# Reading a nanobody interface on a DUF2625 protein

The surface this nanobody covers is a patch of helices, strands and loops, with aromatic side chains lying among charged ones. It belongs to the target, a DUF2625 domain-containing protein from Eubacteriales. All structures and binding outcomes here are computed, not measured.

Target sequence: MKSEMLLKELNIKENVWFFKDTDNKIIEDFKNKYDMFKDKFFYDQFINSGGFIVDNWIRIYGCGILNVVEKNILYNKDNYVDILIGEDILGGLFALKNEYVYYYAPDSNEWENLEIYYTQFLNWILNSPDNVNKFYQYFRWNNWKKDCKNIKITEGILFYPLLQFEYDIEKRSKKVISIDELIRLNLRL

Starting nanobody: DVQLVESGGGLVQPGGSLRLSCAASGRPLSFLIAGWFRQAPGKAREFVVAITRSGRTKDAVSLEGRFTISRDNAKNTVYLQINSLRPEDTAVYYCASAGPFPFRRVSSEEDYDYWGQGTLVTVSS

The predicted pose of the binder on its target:
């Protein structure tokens, strides 16, 4: 199992909520759809994981409660990216395309090539909190860690004014809504 | 750590061209983003142009395409080609870089970790 060391690390990290349980139906659907990636690290990870959440902010999909197959059916219909791999509570999406990690940015409504590979992305979200804060510096408010503890895994935060408009994050109003509603809003579905 | 050394500044006439160089050491530039900023006398430092790790470029719209960034990975060097020079282009030009982490806003100077000392470009008759 290529991902064994990662899964052990996820199980002990204090800021990670790891969902160990997988669903056999989801695993079978994943294998049928993504067989071309069967030798990749992320493939092995996803079939052996229900997903995980870092700092109550970034959610990485798997073959369980954070259902990678369902998210791709709903939000990657045009196959612009190879596979959606995660989301954040802003309704941004992470994906793989041609080996690189891409981010669908709620503030620009565009796919942005982050120009890193999947294993670099994992290291970034798990081991580089200062650089994650820098990535999100215009969208994280002073109390974000405390406020995000109460956000359910099915939820995200809608801001007003919307993130496409320049505005002080501390002055925006915030509303907890369904993450799926937020993603649909950002994708204009 | 990354060290950046700019060169190629000097006195030029309006309408002329100039090529600035930025030699990097410590890490290959192929793993970093690189950008050029400038600071005119009495003004805030402003974004000029950047190149991503994959070679995509973004320039400041106000500069009308007169500024072109390129990179030579074999020499570990980034270049700024400045064409149709104007007196208002007089400034200290800085090379900057960041990475290998994801980067959202290549035009925001606070996102760059490494800076050169700058090279002066003076445009006058």
């Amino acid at each position: 199992m290529k991902s064994e060391m990662l899964l052990k690390e996820l199980n002990i990290k204090e800021n990670v909520w790891f969902f160990k349980d997988t669903d056999n139906k989801i695993i079978e659907d994943f294998k049928n759809k993504y067989d071309m990636f069967k030798d990749k690290f992320f493939y092995d990870q996803f079939i052996n994981s229900g997903g995980f959440i870092v700092d109550n902010w970034i959610r990485i999909y798997g073959c369980g409660i954070l259902n990678v197959v369902e998210k791709n059916i709903l939000y990657n219909k045009d196959n612009y990216v190879d596979i959606l791999i995660g989301e954040d509570i802003l309704g941004g999406l992470f994906a793989l395309k041609n080996e690189y990690v891409y981010y669908y940015a709620p503030d620009s409504n565009e796919w942005e090539n982050l120009e890193i590979y999947y294993t670099q992305f994992l290291n970034w979200i798990l081991n580089s909190p200062d650089n994650v804060n820098k990535f999100y510096q215009y969208f994280r408010w002073n109390n974000w860690k405390k406020d995000c503890k109460n956000i359910k895994i099915t939820e995200g935060i809608l801001f007003y004014p919307l993130l496409q408009f320049e505005y002080d994050i501390e002055k925006r109003s915030k509303k907890v809504i369904s993450i799926d509603e937020l993603i649909r809003l950002n994708l204009r579905l | 750590d990354v060290q950046l050394v700019e060169s190629g500044g000097g006195l030029v006439q309006p309408g002329g061209s100039l090529r600035l160089s930025c030699a990097a050491s410590g890490r290959p530039l192929s793993f970093l983003i690189a950008g050029w900023f400038r600071q005119a006398p009495g003004k805030a430092r402003e974004f000029v142009v950047a190149i991503t790790r994959s070679g995509r470029t973004k320039d400041a719209v106000s500069l009308e395409g007169r500024f072109t960034i390129s990179r030579d990975n074999a020499k570990n060097t980034v270049y700024l080609q400045i064409n149709s020079l104007r007196p208002e282009d007089t400034a200290v030009y800085y090379c900057a870089s960041a990475g290998p982490f994801p980067f959202r806003r290549v035009s925001s100077e606070e996102d760059y970790d490494y800076w050169g000392q700058g090279t002066l470009v003076t445009v006058s008759s």

Numbering runs sequentially along each chain, not by an antibody scheme, and substitutions always refer to the binder.

At the start, the binder's CDR2 loop hydrogen-bonds to target E115. In CDR3, F101 and P102 lie against target W124, while R104 and R105 form salt bridges with target D107. Each trial builds on the best design so far and is compared with it.

## Trial 1: S54G+F101L+R105L

Q: Should I expect S54G+F101L+R105L to boost binding?

A: No, expect a large decline. Beforehand, binder S54 hydrogen-bonds to target E115, F101 rests on target W124 and N131, and R105 pairs with target D107. The variant gives up a hydroxyl, a ring and a charge together. It has no reliable pose, and the blame cannot be divided.

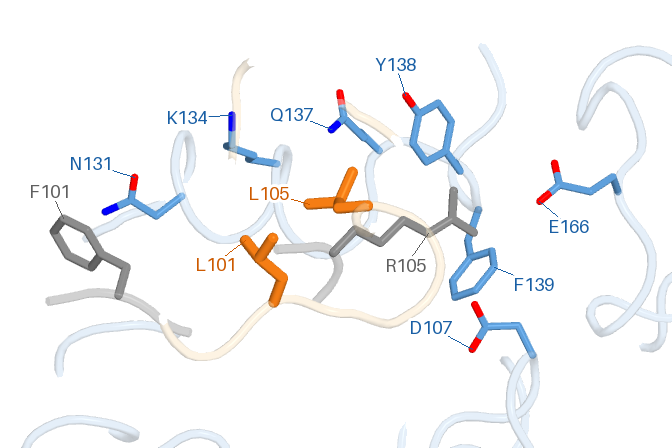
R105L and F101L with target D107, N131 and Y138, showing old side chains in gray, new ones in orange and target residues in blue. These views use one predicted model apiece and draw its polar contacts as dashes; the text follows the consensus of the predictions, so the two can differ.

## Trial 2: D111Q

Q: Is D111Q an improvement over the best design so far?

A: Yes, a predicted improvement. In CDR3, glutamine keeps aspartate's hydrogen bond to target Q137 and adds one to the backbone of target K134. Its longer, neutral side chain can donate as well as accept hydrogen bonds, which may explain the gain. D111Q is carried forward.

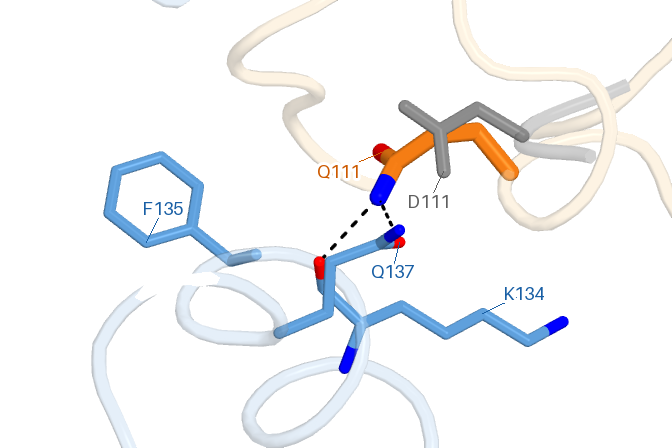
D111Q with target K134, F135 and Q137.

## Trial 3: G99E

Q: Does binding get worse or better with G99E?

A: Much worse, most likely. Binder G99, in CDR3, has no lasting contact with the target, so lost contacts do not explain why the pose becomes uncertain. Perhaps the loop needs glycine's small size or flexibility.

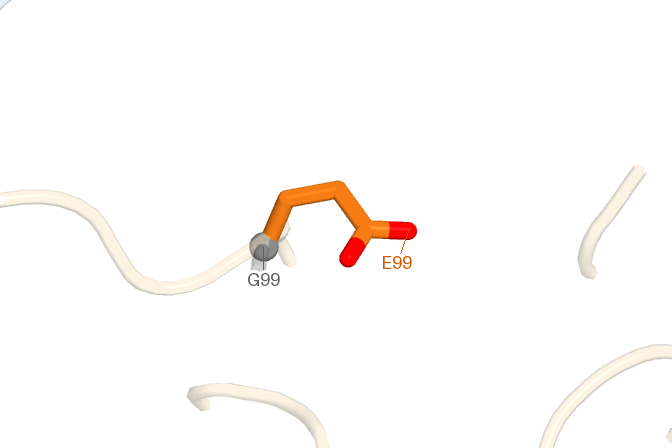
G99E laid onto the earlier pose, with no target residue close enough to draw.

## Trial 4: T52Y+R56L+R104Q

Q: What does T52Y+R56L+R104Q do to the interaction?

A: It is predicted to loosen it greatly, leaving no dependable pose. Binder T52 hydrogen-bonds to target E115, whereas R56 only grazes the surface. Binder R104 lies against target Y103 and F135 and forms salt bridges with D107 and E112. Glutamine cannot supply that charge, though bulky tyrosine at 52 could also hurt.

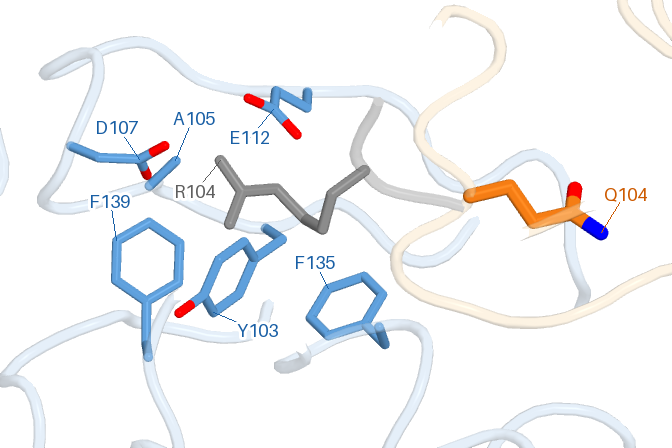
R104Q laid onto the earlier pose, with target Y103, D107, E112 and F135.

## Trial 5: R104F+R105Q+E110I

Q: Tighter or looser binding after R104F+R105Q+E110I?

A: Far looser, by prediction, with no settled pose. Binder E110 has only glancing contacts, but both arginines pair with target D107. Phenylalanine might suit the nearby rings, yet it probably cannot compensate for leaving the acids without a positive partner.

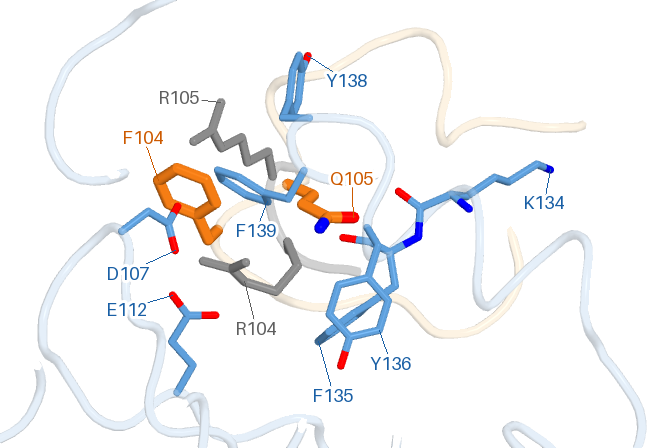
R104F and R105Q laid onto the earlier pose, with target D107, E112, F135 and Y138.

## Trial 6: F101S+R105Q

Q: What is the expected outcome of F101S+R105Q?

A: Binding is likely much impaired, and the variant cannot be placed reliably. Serine removes the ring that covers target W124, S128 and N131. Glutamine removes binder R105's salt bridge to target D107. Either loss could matter.

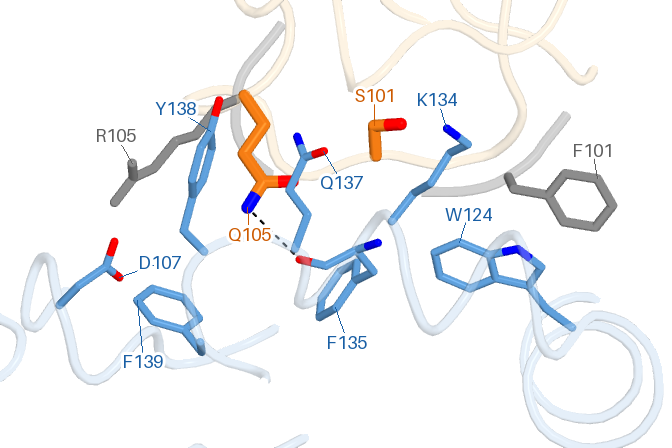
R105Q and F101S with target D107, W124 and Y138.

## Trial 7: F101W+R104I+S108P

Q: Should I expect F101W+R104I+S108P to boost binding?

A: No, expect a steep decline, with no trustworthy pose. Tryptophan keeps position 101 aromatic, but isoleucine cannot make R104's salt bridges. Proline removes binder S108's hydrogen-bonding hydroxyl beside target Y138 and restricts the backbone. Tryptophan's own effect stays unknown.

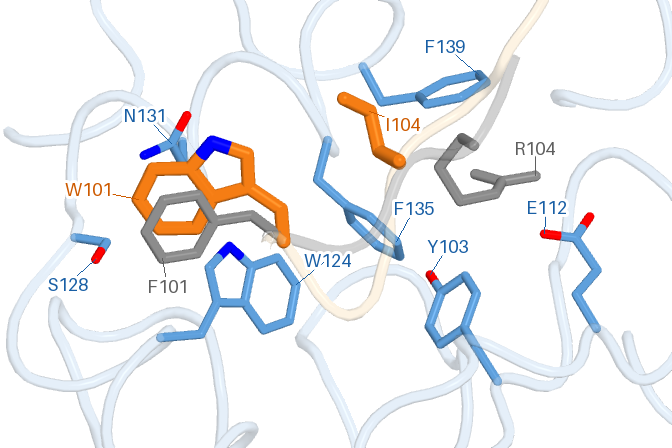
R104I and F101W laid onto the earlier pose, with target Y103, E112, W124 and F135.

## Trial 8: G99E+F101L

Q: Is G99E+F101L an improvement over the best design so far?

A: No, it is predicted to be a long step backward. Leucine offers less surface than the ring resting on target W124, and the pose is again uncertain. G99E does comparable damage alone, so little can be concluded about leucine.

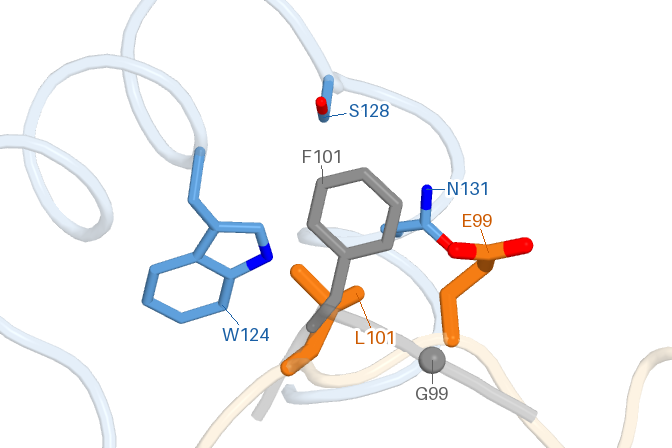
F101L and G99E laid onto the earlier pose, with target W124, S128 and N131.

## Trial 9: P102R+S108R

Q: Does binding get worse or better with P102R+S108R?

A: Much worse, most likely, and no clear pose emerges. Binder P102 nestles among target L114, I116, W124 and F135, a nonpolar setting ill suited to a charge, while binder S108 hydrogen-bonds to target Y138. With R104 and R105 still present, the new arginines may crowd CDR3 with positive charge.

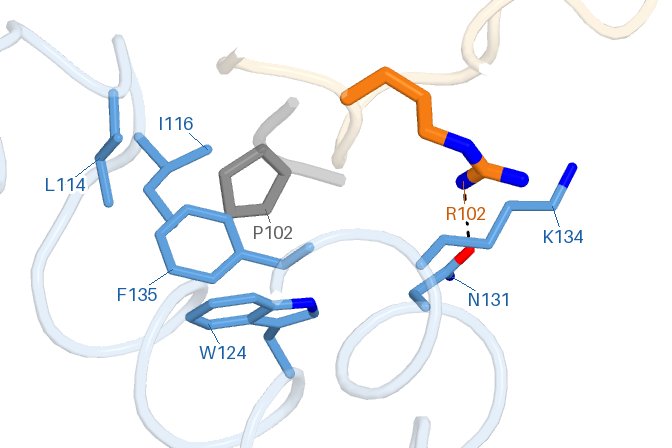
P102R with target L114, I116, W124 and F135.

## Trial 10: R104Y+R105I+S108I

Q: What does R104Y+R105I+S108I do to the interaction?

A: It is expected to loosen it sharply, leaving the placement unresolved. The new side chains can neither form salt bridges with target D107 and E112 nor replace binder S108's hydroxyl beside target Y138. As in trial 5, the acids plausibly lack a partner.

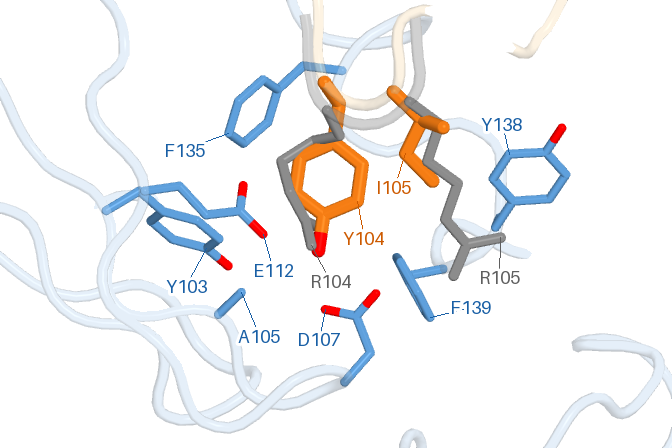
R104Y and R105I laid onto the earlier pose, with target D107, E112 and Y138.

## Trial 11: P102R+R104Y+R105Y

Q: Tighter or looser binding after P102R+R104Y+R105Y?

A: Tighter, by prediction, and the pose shifts. Binder R102 leaves proline's nonpolar site and takes over R104's role, lying against target Y103 and F135 and pairing with D107 and E112. Binder Y104 settles against target D107 and S108. Binder Y105 trades the salt bridge to target D107 for a hydrogen bond and stays against Y138.

Elsewhere, binder L29, L32 and P100 gain contact with target Q120, I116 and W124 respectively, while binder R53 loses contacts with target L114 and E115.

Both P102R and R104Y appear in earlier losing variants. The likely lesson is that the acidic site wants an arginine, and position 102 can supply it when 104 gives way. All three substitutions are carried forward as a set.

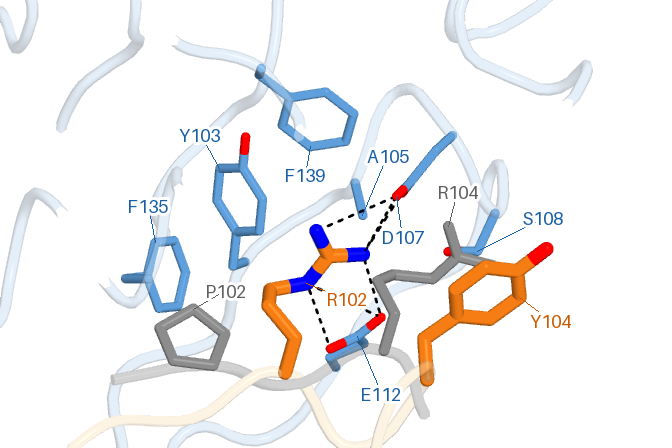
P102R and R104Y, with the earlier binder laid onto the variant's pose, beside target Y103, D107, E112 and F135.

## Trial 12: L29Q+Y104V

Q: What is the expected outcome of L29Q+Y104V?

A: Binding is likely impaired. In CDR1, glutamine only brushes target Q120, where leucine sits snugly. Valine seems too short to keep tyrosine's contact with target D107 and S108. Binder F103 also loses its backbone hydrogen bond to target E112, although binder R53 regains one to E115.

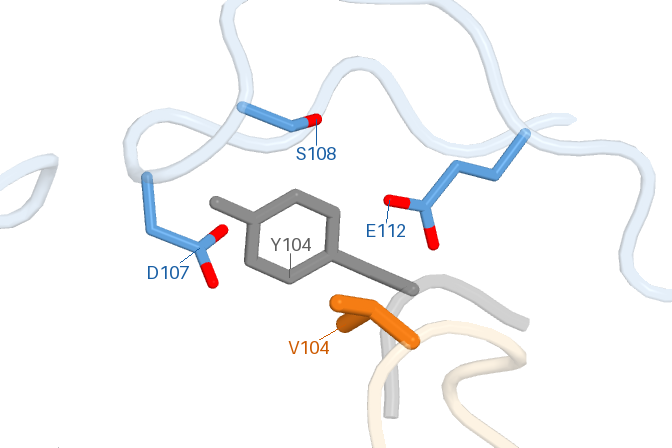
Y104V with target D107, S108 and E112.

## Trial 13: S108R+E110D

Q: Should I expect S108R+E110D to boost binding?

A: Yes, a boost is likely. Binder R108 gives up serine's hydrogen bond to target Y138, but lies along that ring and reaches target E166 for a salt bridge. The shorter D110 keeps its backbone bond to target Q137 and now touches and hydrogen-bonds to Y138. Unlike in trial 9, S108R enters a shifted loop with fewer arginines, which may help it fit. Both substitutions are kept and share the credit.

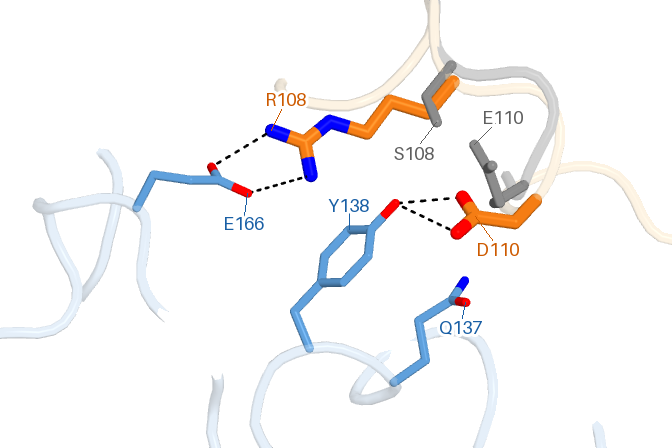
E110D and S108R with target Q137, Y138 and E166.

## Trial 14: G99E+F101L

Q: Is G99E+F101L an improvement over the best design so far, given the changes since trial 8?

A: No, it is a predicted step backward. Binder F101 now only skims the target, and leucine gains contact with target K134, while binder E99 grazes target N131. Despite some other gains, binder L29, L32 and P100 lose their hold on target Q120, I116 and W124, which may outweigh them.

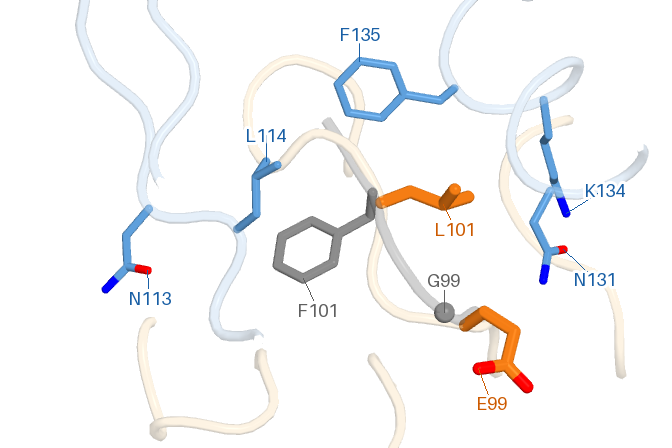
F101L and G99E with target N131, K134 and F135.

## Trial 15: A34M+T52S+F101L

Q: Does binding get worse or better with A34M+T52S+F101L?

A: Worse, most likely. Binder position 34 makes no lasting target contact either way, serine preserves the hydrogen bond to target E115, and leucine meets target F135. Yet binder L29, L32 and P100 again lose their contacts. F101L is common to both trials, suggesting that the ring helps position these residues, though it is never tested alone.

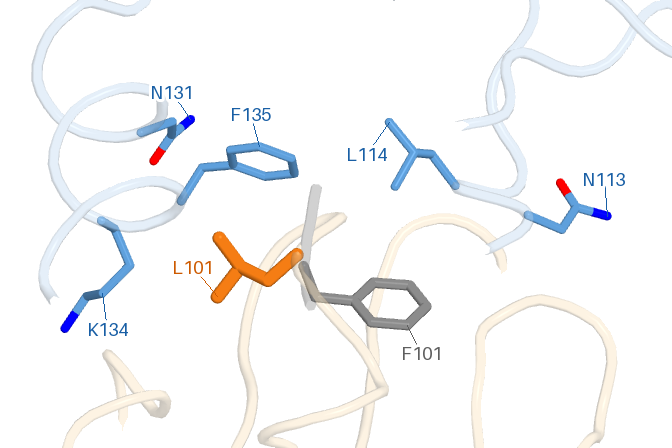
F101L with target L114, K134 and F135.

## The best design

The overall best comes from trial 13 and carries P102R+R104Y+R105Y+S108R+E110D+D111Q. Its predicted binding is far better than the start's, and its modelled interface is confident.

Final nanobody: DVQLVESGGGLVQPGGSLRLSCAASGRPLSFLIAGWFRQAPGKAREFVVAITRSGRTKDAVSLEGRFTISRDNAKNTVYLQINSLRPEDTAVYYCASAGPFRFYYVSREDQYDYWGQGTLVTVSS

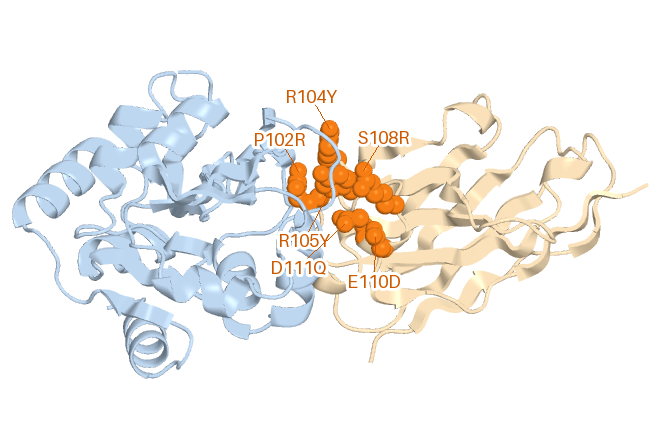
The whole final complex, with the target pale blue, the binder pale orange and side chains that differ from the start as orange spheres.

## What this target wants

The predictions favor an arginine that lies against target Y103 and F135 while pairing with D107 and E112. Binder position 102 supplies it, supported by tyrosines at 104 and 105 around target D107.

Around target Y138, they favor binder R108, which reaches target E166, together with D110. Glutamine is preferred to aspartate at binder 111, and binder D113 retains its salt bridge to target K134. Small hydroxyl side chains at binder 52 and 54 hold target E115, while nonpolar L29, L32 and P100 cover target Q120, I116 and W124.

The predictions argue against glutamate at binder 99 and against removing R104 without another arginine to take its place. More tentatively, they discourage replacing F101, trading L29 for a polar residue, shrinking Y104, or crowding CDR3 with arginines.